The binder covered a mostly helical surface of a MarR-family DNA-binding transcriptional regulator from Desulfobacula, where leucine, proline and phenylalanine side chains lay among charged residues and beside a short loop.

Target sequence: MAEKKLLGYMLGKLHRLHLAAVKEKIKPLDIQPGHLPFIATLLDHETPMIQDDIGSHVFIDKSVAARGIDSLEKKGFLNRSINPENRRQKLVELTNMSRNIKQKLFDSLNKASEELLSALSPEEQDRLMDLLDRMLHGALKR

Starting binder, a three-helix minibinder of 64 residues: SAFSGLSDSTLLYVLVLSMYLYVAENGDEEEKKEFADGDEPLPYSPEQIKKMKEVIREQLKKLQ

In silico complex, binder last:
Amino acid sequence: MAEKKLLGYMLGKLHRLHLAAVKEKIKPLDIQPGHLPFIATLLDHETPMIQDDIGSHVFIDKSVAARGIDSLEKKGFLNRSINPENRRQKLVELTNMSRNIKQKLFDSLNKASEELLSALSPEEQDRLMDLLDRMLHGALKR
Amino acid sequence: SAFSGLSDSTLLYVLVLSMYLYVAENGDEEEKKEFADGDEPLPYSPEQIKKMKEVIREQLKKLQ
Repeated sequence: MAEKKLLGYMLGKLHRLHLAAVKEKIKPLDIQPGHLPFIATLLDHETPMIQDDIGSHVFIDKSVAARGIDSLEKKGFLNRSINPENRRQKLVELTNMSRNIKQKLFDSLNKASEELLSALSPEEQDRLMDLLDRMLHGALKR
Repeated sequence: SAFSGLSDSTLLYVLVLSMYLYVAENGDEEEKKEFADGDEPLPYSPEQIKKMKEVIREQLKKLQ
């Protein structure tokens, strides 16, 4: 049984393994991990966003965000248009090609999680998730 | 559950930002390059990291 003082090490290692699994599972979607924040922001907003606001929502410098948005546009994930209310601004929105991208991302995240959980029985997986949820609930109430 | 009050879209946003926060603070050079676009490093300053933490915390507080 692992000692409690190892908790931070174990959580850090598992998180790094999860990041690696996520990266692998999203490869078929042709989305670089560095561009995921832009996709997630556009999905959460549900309406066209001013391009400069996207960088602010994901805490990325305007010039870096512009390059990521340009890459996603070239791949067909989003369109840009002139903001009719301010012609110096561009509006960004997900394309029809991206219609199912939220579900595909969640499927990829689930597959990544299943890879980490595969050493556990279904009952152990349910118990682990319950324990993690209770730990987070307790910590967030403080 | 600790997350039951979030829409699917907001949950995805929180998860993605949390992965970025982790890489910005704790990532090695290879992890940072994987999340960078081209040769650019991750662009997070200490101020941006602090703001990321505040936004994530505020989203999670709404669930209490």

All structures and outcomes here reflect a computer model's view of the interface, and none was measured in a lab. Each candidate was built on the running best and compared with it. Changes always refer to binder residues.

## Candidate 1: positions 9 and 52

Changing serine 9 to phenylalanine and methionine 52 to lysine was a predicted regression from the starting design. In the first helix, Ser9 had hydrogen-bonded to the backbone of target Leu43, while Met52, in the third, had rested against target Phe59. The candidate could not be placed reliably on the target, so neither crowding at 9 nor charge at 52 could be singled out.

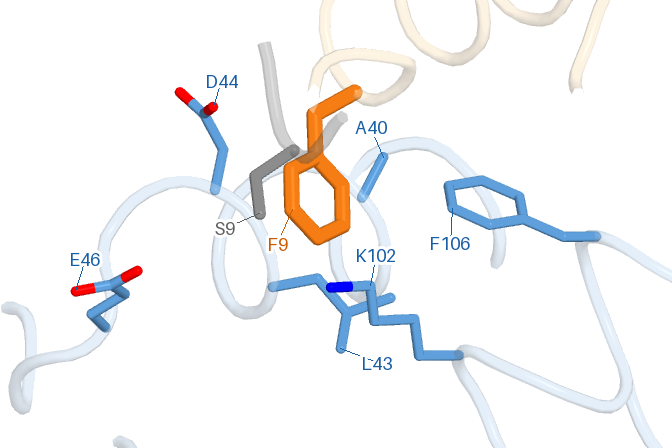
Serine 9 to phenylalanine, with the old side chain in gray, the new in orange, and target residues including Leu43, Asp44 and Lys102 in blue. The close-ups each come from a single predicted structure, whose polar contacts are dashed; the text follows the consensus of the predictions, so the two can differ.

## Candidate 2: positions 9 and 37

Changing serine 9 to aspartate and aspartate 37 to glutamate preserved predicted binding. Asp9 exchanged the serine's hydrogen bond for a salt bridge with target Lys102. Loop residue 37, previously just grazing the target, now hydrogen-bonded to its His35, while binder Asp28 lost a salt bridge to target Arg16. Gains and losses may have cancelled, and the starting design stayed.

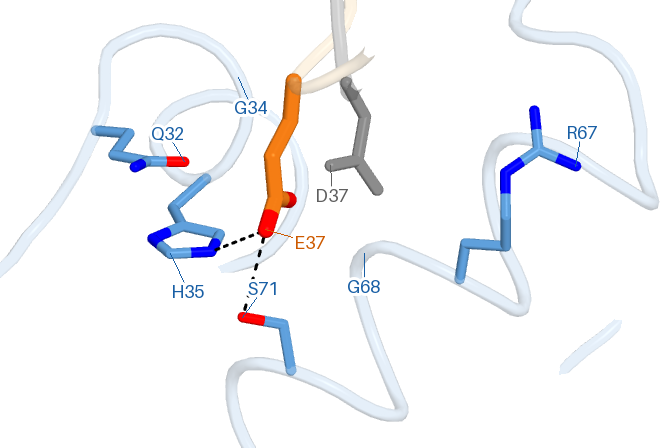
Aspartate 37 to glutamate, with target Gln32, His35 and Arg67.

## Candidate 3: positions 1, 43 and 44

Computationally, the binder with serine 1 to methionine, proline 43 to isoleucine and tyrosine 44 to arginine bound comparably to the running best. Residue 1 remained peripheral. The two loop residues gave up their packing on target Ile60 and, for residue 44, Phe59, and Arg44 sat near the like charge of target Arg67. New packing by binder Glu40 and Leu42 perhaps compensated. Nothing was carried forward.

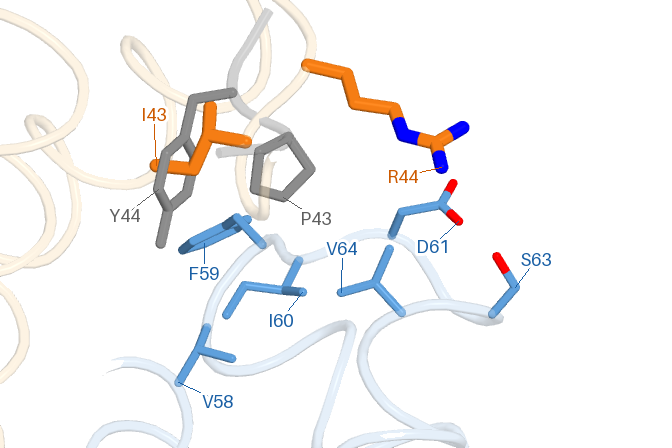
Tyrosine 44 to arginine and proline 43 to isoleucine, with target Phe59, Ile60 and Val64.

## Candidate 4: positions 34 and 37

Glutamate 34 to aspartate with aspartate 37 to methionine gave a large improvement in predicted affinity. The shorter acid in the second helix kept the salt bridge to target Lys23. Met37 packed against target Gly34 and Phe38, where the aspartate had made only glancing contact. That nonpolar contact was the likelier contributor, though the changes were not tested separately. Both entered the running best.

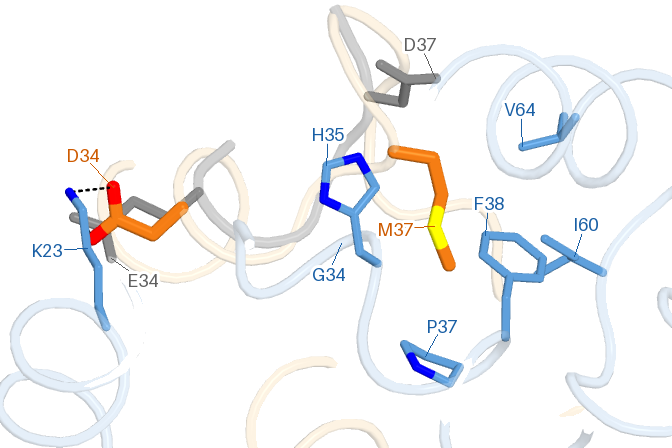
Aspartate 37 to methionine and glutamate 34 to aspartate, with target Lys23, Gly34 and Phe38.

## Candidate 5: positions 12 and 20

The variant with leucine 12 to arginine and tyrosine 20 to methionine, modelled on the target, seemed a far weaker binder and was dropped. Leu12 had packed on target Leu105 and Phe106. Arg12 formed a salt bridge with target Asp44, but left Leu105 and approached the positive Lys102, plausibly a poor trade. Further along the first helix, Met20 could not make the tyrosine's hydrogen bonds to the backbone of target Pro33 and Gly34.

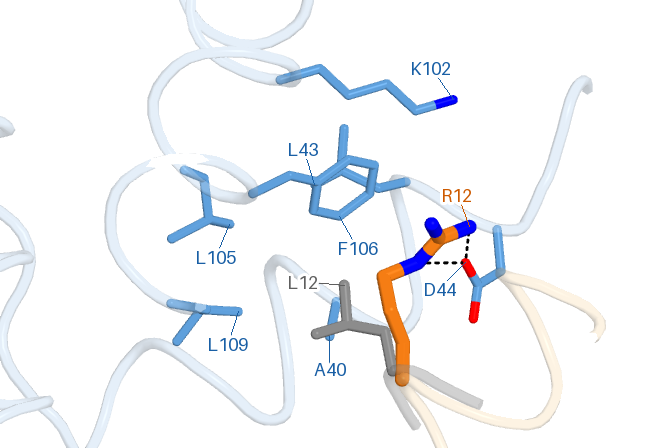
Leucine 12 to arginine, with target Asp44, Lys102, Leu105 and Phe106.

## Candidate 6: positions 13 and 37

Tyrosine 13 to lysine with methionine 37 to aspartate was a predicted regression and was not kept. In the first helix, Lys13 gained a salt bridge to target Asp44 but lost the hydrogen bond to the backbone of target His57. Asp37 paired with target Arg67 instead of packing on Gly34 and Phe38, and binder Tyr20 lost its hydrogen bonds. The new charge pairs apparently did not cover these losses.

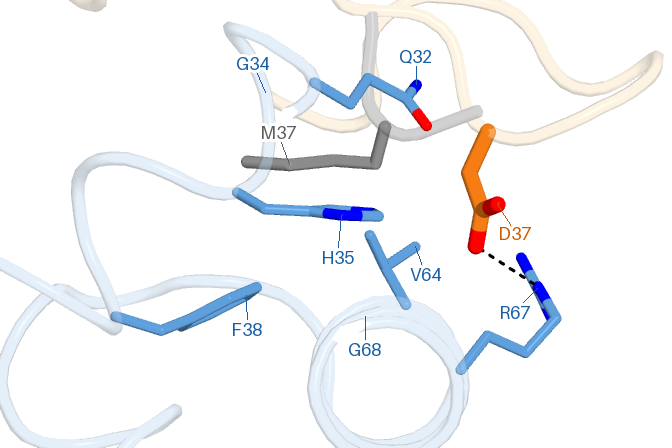
Methionine 37 to aspartate, with target Gly34, Phe38 and Arg67.

## Candidate 7: positions 17 and 31

Introducing leucine 17 to phenylalanine and glutamate 31 to glutamine left predicted binding about the same, and the running best stood. The ring extended the first helix's packing from target Phe59 to Pro37 and Val58, while Gln31 replaced a salt bridge to target Arg16 with a hydrogen bond. Binder Thr10 and Tyr13 lost hydrogen bonds, possibly offsetting the wider packing.

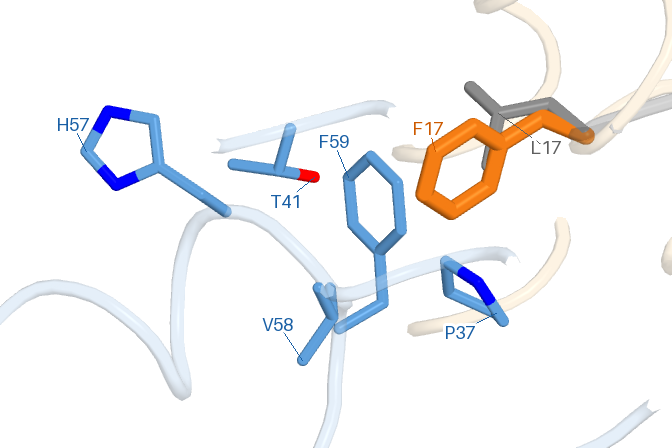
Leucine 17 to phenylalanine, with target Pro37, Val58 and Phe59.

## Candidate 8: positions 11 and 31

Computationally, the binder carrying leucine 11 to tryptophan and glutamate 31 to tryptophan bound less favorably, and it was set aside. Trp11 reached only target Phe106, as the leucine had. In the second helix, Trp31 lay against target Arg16 and Leu19 but gave up the salt bridge. Since glutamine had been tolerated there, the trouble may have been bulk or the loss of polar pairing altogether.

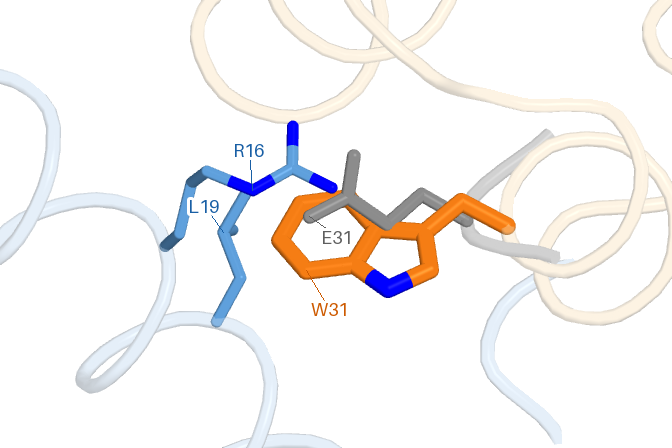
Glutamate 31 to tryptophan, with target Arg16 and Leu19.

## Candidate 9: positions 22 and 35

Tyrosine 22 to phenylalanine with phenylalanine 35 to tryptophan improved predicted affinity, and both joined the running best. Phe22, in the first helix, still packed on target His15, Arg16 and Leu19, so the hydroxyl appeared dispensable. Trp35, in the second, kept target Pro33 and shifted from Leu19 to Leu36. The larger ring may have filled this nonpolar patch better, although its effect was not isolated.

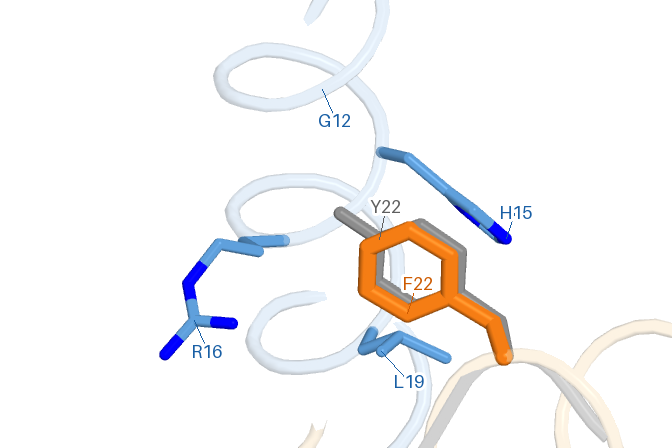
Tyrosine 22 to phenylalanine, with target His15, Arg16 and Leu19.

## Candidate 10: positions 3, 10 and 52

With phenylalanine 3 to tyrosine, threonine 10 to lysine and methionine 52 to phenylalanine, the modelled binder seemed weaker and was not retained. Near the N-terminus, Tyr3 lost its hold on target Leu136. Lys10 swapped a side-chain hydrogen bond to target Asp44 for a salt bridge. Phe52 still met target Phe59, but binder Gln48 and Lys51 lost contact with that residue, suggesting a disturbed third helix.

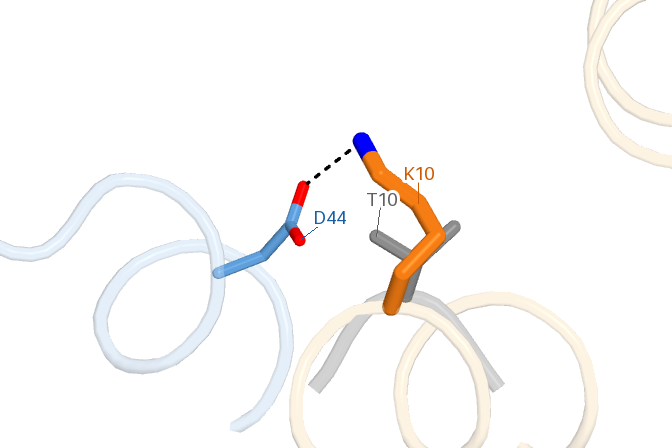
Threonine 10 to lysine, with target Asp44.

## Candidate 11: positions 37, 42 and 64

Changing methionine 37 to lysine, leucine 42 to alanine and glutamine 64 to asparagine was a predicted step back, so the running best stayed. Met37, by now only brushing target Gly34 and Phe38, gave way to a lysine against target Ile60. Ala42 lost the leucine's packing on Ile60, and residue 64 remained marginal. A less hydrophobic loop was a plausible cause, though binder Asp28 also lost its salt bridge.

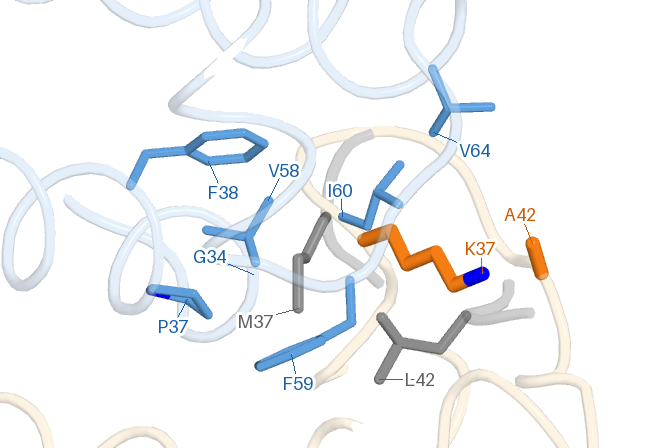
Methionine 37 to lysine and leucine 42 to alanine, with target Gly34, Phe38 and Ile60.

## Candidate 12: positions 16 and 20

Engineered into the running best, valine 16 to arginine and tyrosine 20 to leucine greatly loosened predicted binding and were discarded. Val16 had nestled against target Leu36, Pro37 and Ala40, with Tyr20 also on Pro37. No dependable bound arrangement emerged. A long, charged side chain probably suited the valine's nonpolar site badly, but the leucine could have contributed.

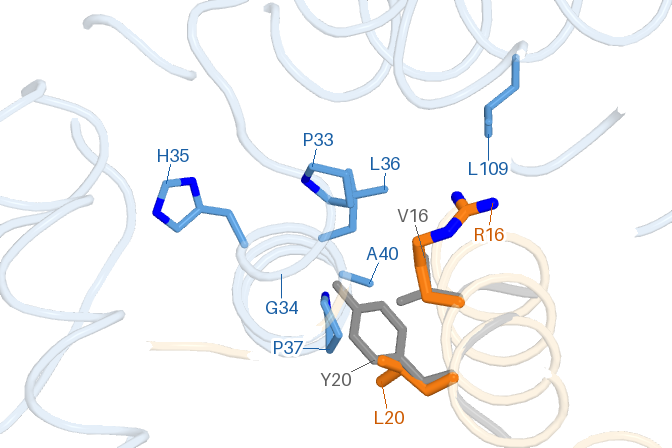
Valine 16 to arginine and tyrosine 20 to leucine, with target Leu36, Pro37 and Ala40.

## Candidate 13: positions 31 and 34

Computationally, the binder with glutamate 31 to aspartate and aspartate 34 to phenylalanine bound far less favorably, and it went no further. Asp31 kept the salt bridge to target Arg16. Phe34 spread across target Lys23, Ile26, Lys27 and Pro33 but could not pair with the charge of Lys23. Both acids tried at 34 had done so, which suggested that charge mattered more there than contact area.

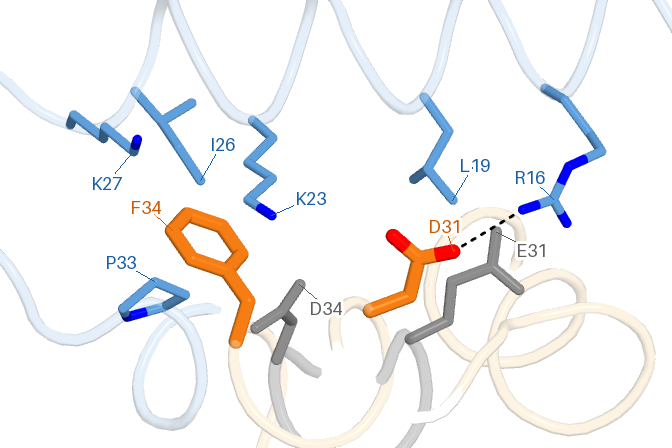
Aspartate 34 to phenylalanine and glutamate 31 to aspartate, with target Arg16, Lys23, Ile26 and Lys27.

## Candidate 14: positions 8 and 51

Aspartate 8 to methionine with lysine 51 to phenylalanine brought a steep decline in predicted affinity, and neither was kept. At the start of the first helix, Met8 retained target Phe106 but lost Lys102, a natural neighbor for an acid. Phe51 packed on target Phe59, as the lysine had. These small differences did not explain the size of the drop.

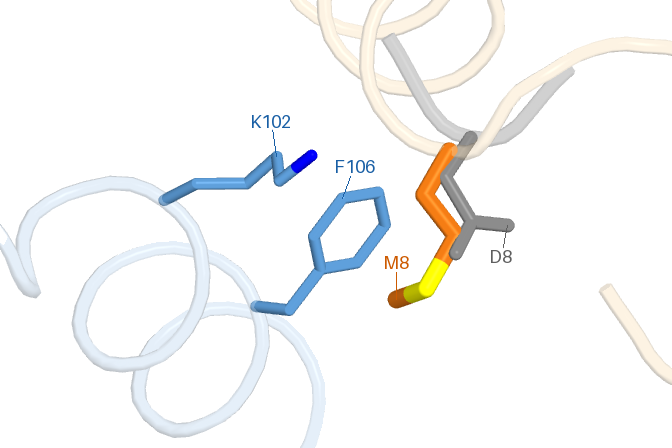
Aspartate 8 to methionine, with target Lys102 and Phe106.

## Candidate 15: positions 9, 36 and 64

The variant with serine 9 to aspartate, alanine 36 to phenylalanine and glutamine 64 to valine seemed weaker when modelled and was passed over. Asp9 again formed a salt bridge with target Lys102, while binder Asp8 lost that contact. Loop residue 36 still had no stable partner, and the terminal Val64 packed on target His137, Leu140 and Lys141. Asp9 had been tolerated earlier, and the contacts offered no clear cause.

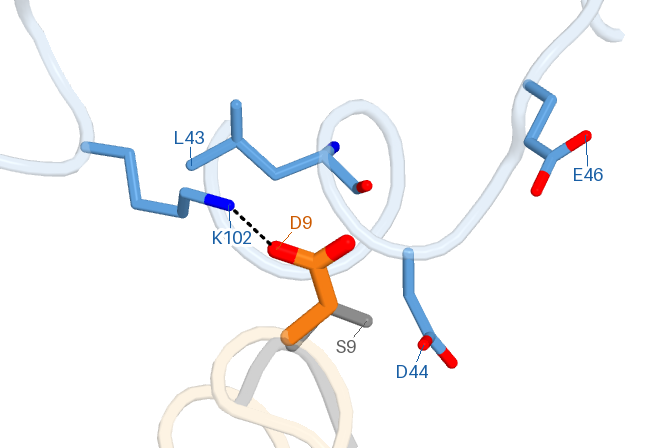
Serine 9 to aspartate, with target Leu43, Asp44 and Lys102.

## Candidate 16: positions 13, 20 and 55

Changing tyrosine 13 to arginine, tyrosine 20 to glutamine and valine 55 to phenylalanine was a predicted improvement, and the candidate became the running best. Arg13 added a salt bridge to target Asp44 while keeping the hydrogen bond to the backbone of target His57, a combination the earlier lysine had missed. Gln20 stayed on target Pro37, and Phe55 set an aromatic ring against target Phe59. Any of these could have helped.

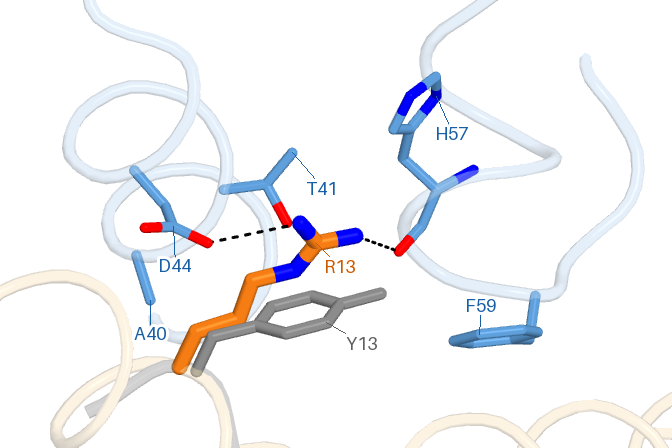
Tyrosine 13 to arginine, with target Ala40, Asp44 and His57.

## Candidate 17: positions 15, 43 and 57

Leucine 15 to glutamate, proline 43 to lysine and arginine 57 to glutamate together tightened predicted binding and were all kept. Glu15 only skimmed target Leu109, Lys43 lost the proline's packing on target Val64, and residue 57 had no lasting target contact in either form. Binder Met37 gained a backbone hydrogen bond to target Gly68, perhaps through a shift in the loop, but the changed side chains' own contacts did not explain the gain.

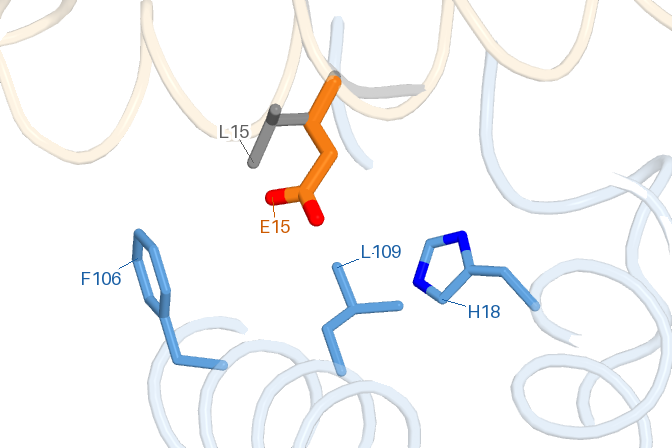
Leucine 15 to glutamate, with target His18, Phe106 and Leu109.

## The final design

Candidate 17 was the best overall, combining the changes from candidates 4, 9, 16 and 17. It had a confidently modelled interface and was predicted to bind far better than the starting design.

Final sequence: SAFSGLSDSTLLRVEVLSMQLFVAENGDEEEKKDWAMGDEPLKYSPEQIKKMKEFIEEQLKKLQ

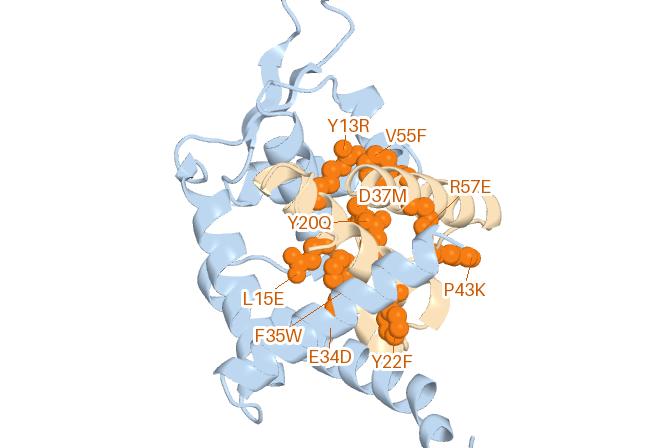
The final complex, with the target in pale blue, the binder in pale orange and side chains that differ from the start as orange spheres.

## What the target wants from a binder

The predictions favored a nonpolar face on the binder's first helix: Leu12 against target Leu105 and Phe106, Val16 against Leu36, Pro37 and Ala40, and Phe22 against His15, Arg16 and Leu19. Binder Trp35 and Met37 extended this packing over the target from Pro33 to Phe38, while Met52 and Phe55 covered target Phe59.

Around that core, they favored matched polar groups: Arg13 reaching both target Asp44 and the His57 backbone, Thr10 hydrogen-bonding to Asp44, an acid at 34 for target Lys23, and glutamate or glutamine at 31 for target Arg16. Binder position 20 did best with tyrosine or glutamine, both able to hydrogen-bond to the target's backbone.

The predictions disfavored candidates with arginine at 12 or 16, a charge in place of Met37, methionine or leucine at 20, or large hydrophobic residues replacing the acids at 8, 31 and 34. A new salt bridge or wider packing often failed to help when existing contacts were lost. Because every candidate combined changes, these single-position preferences remained inferences.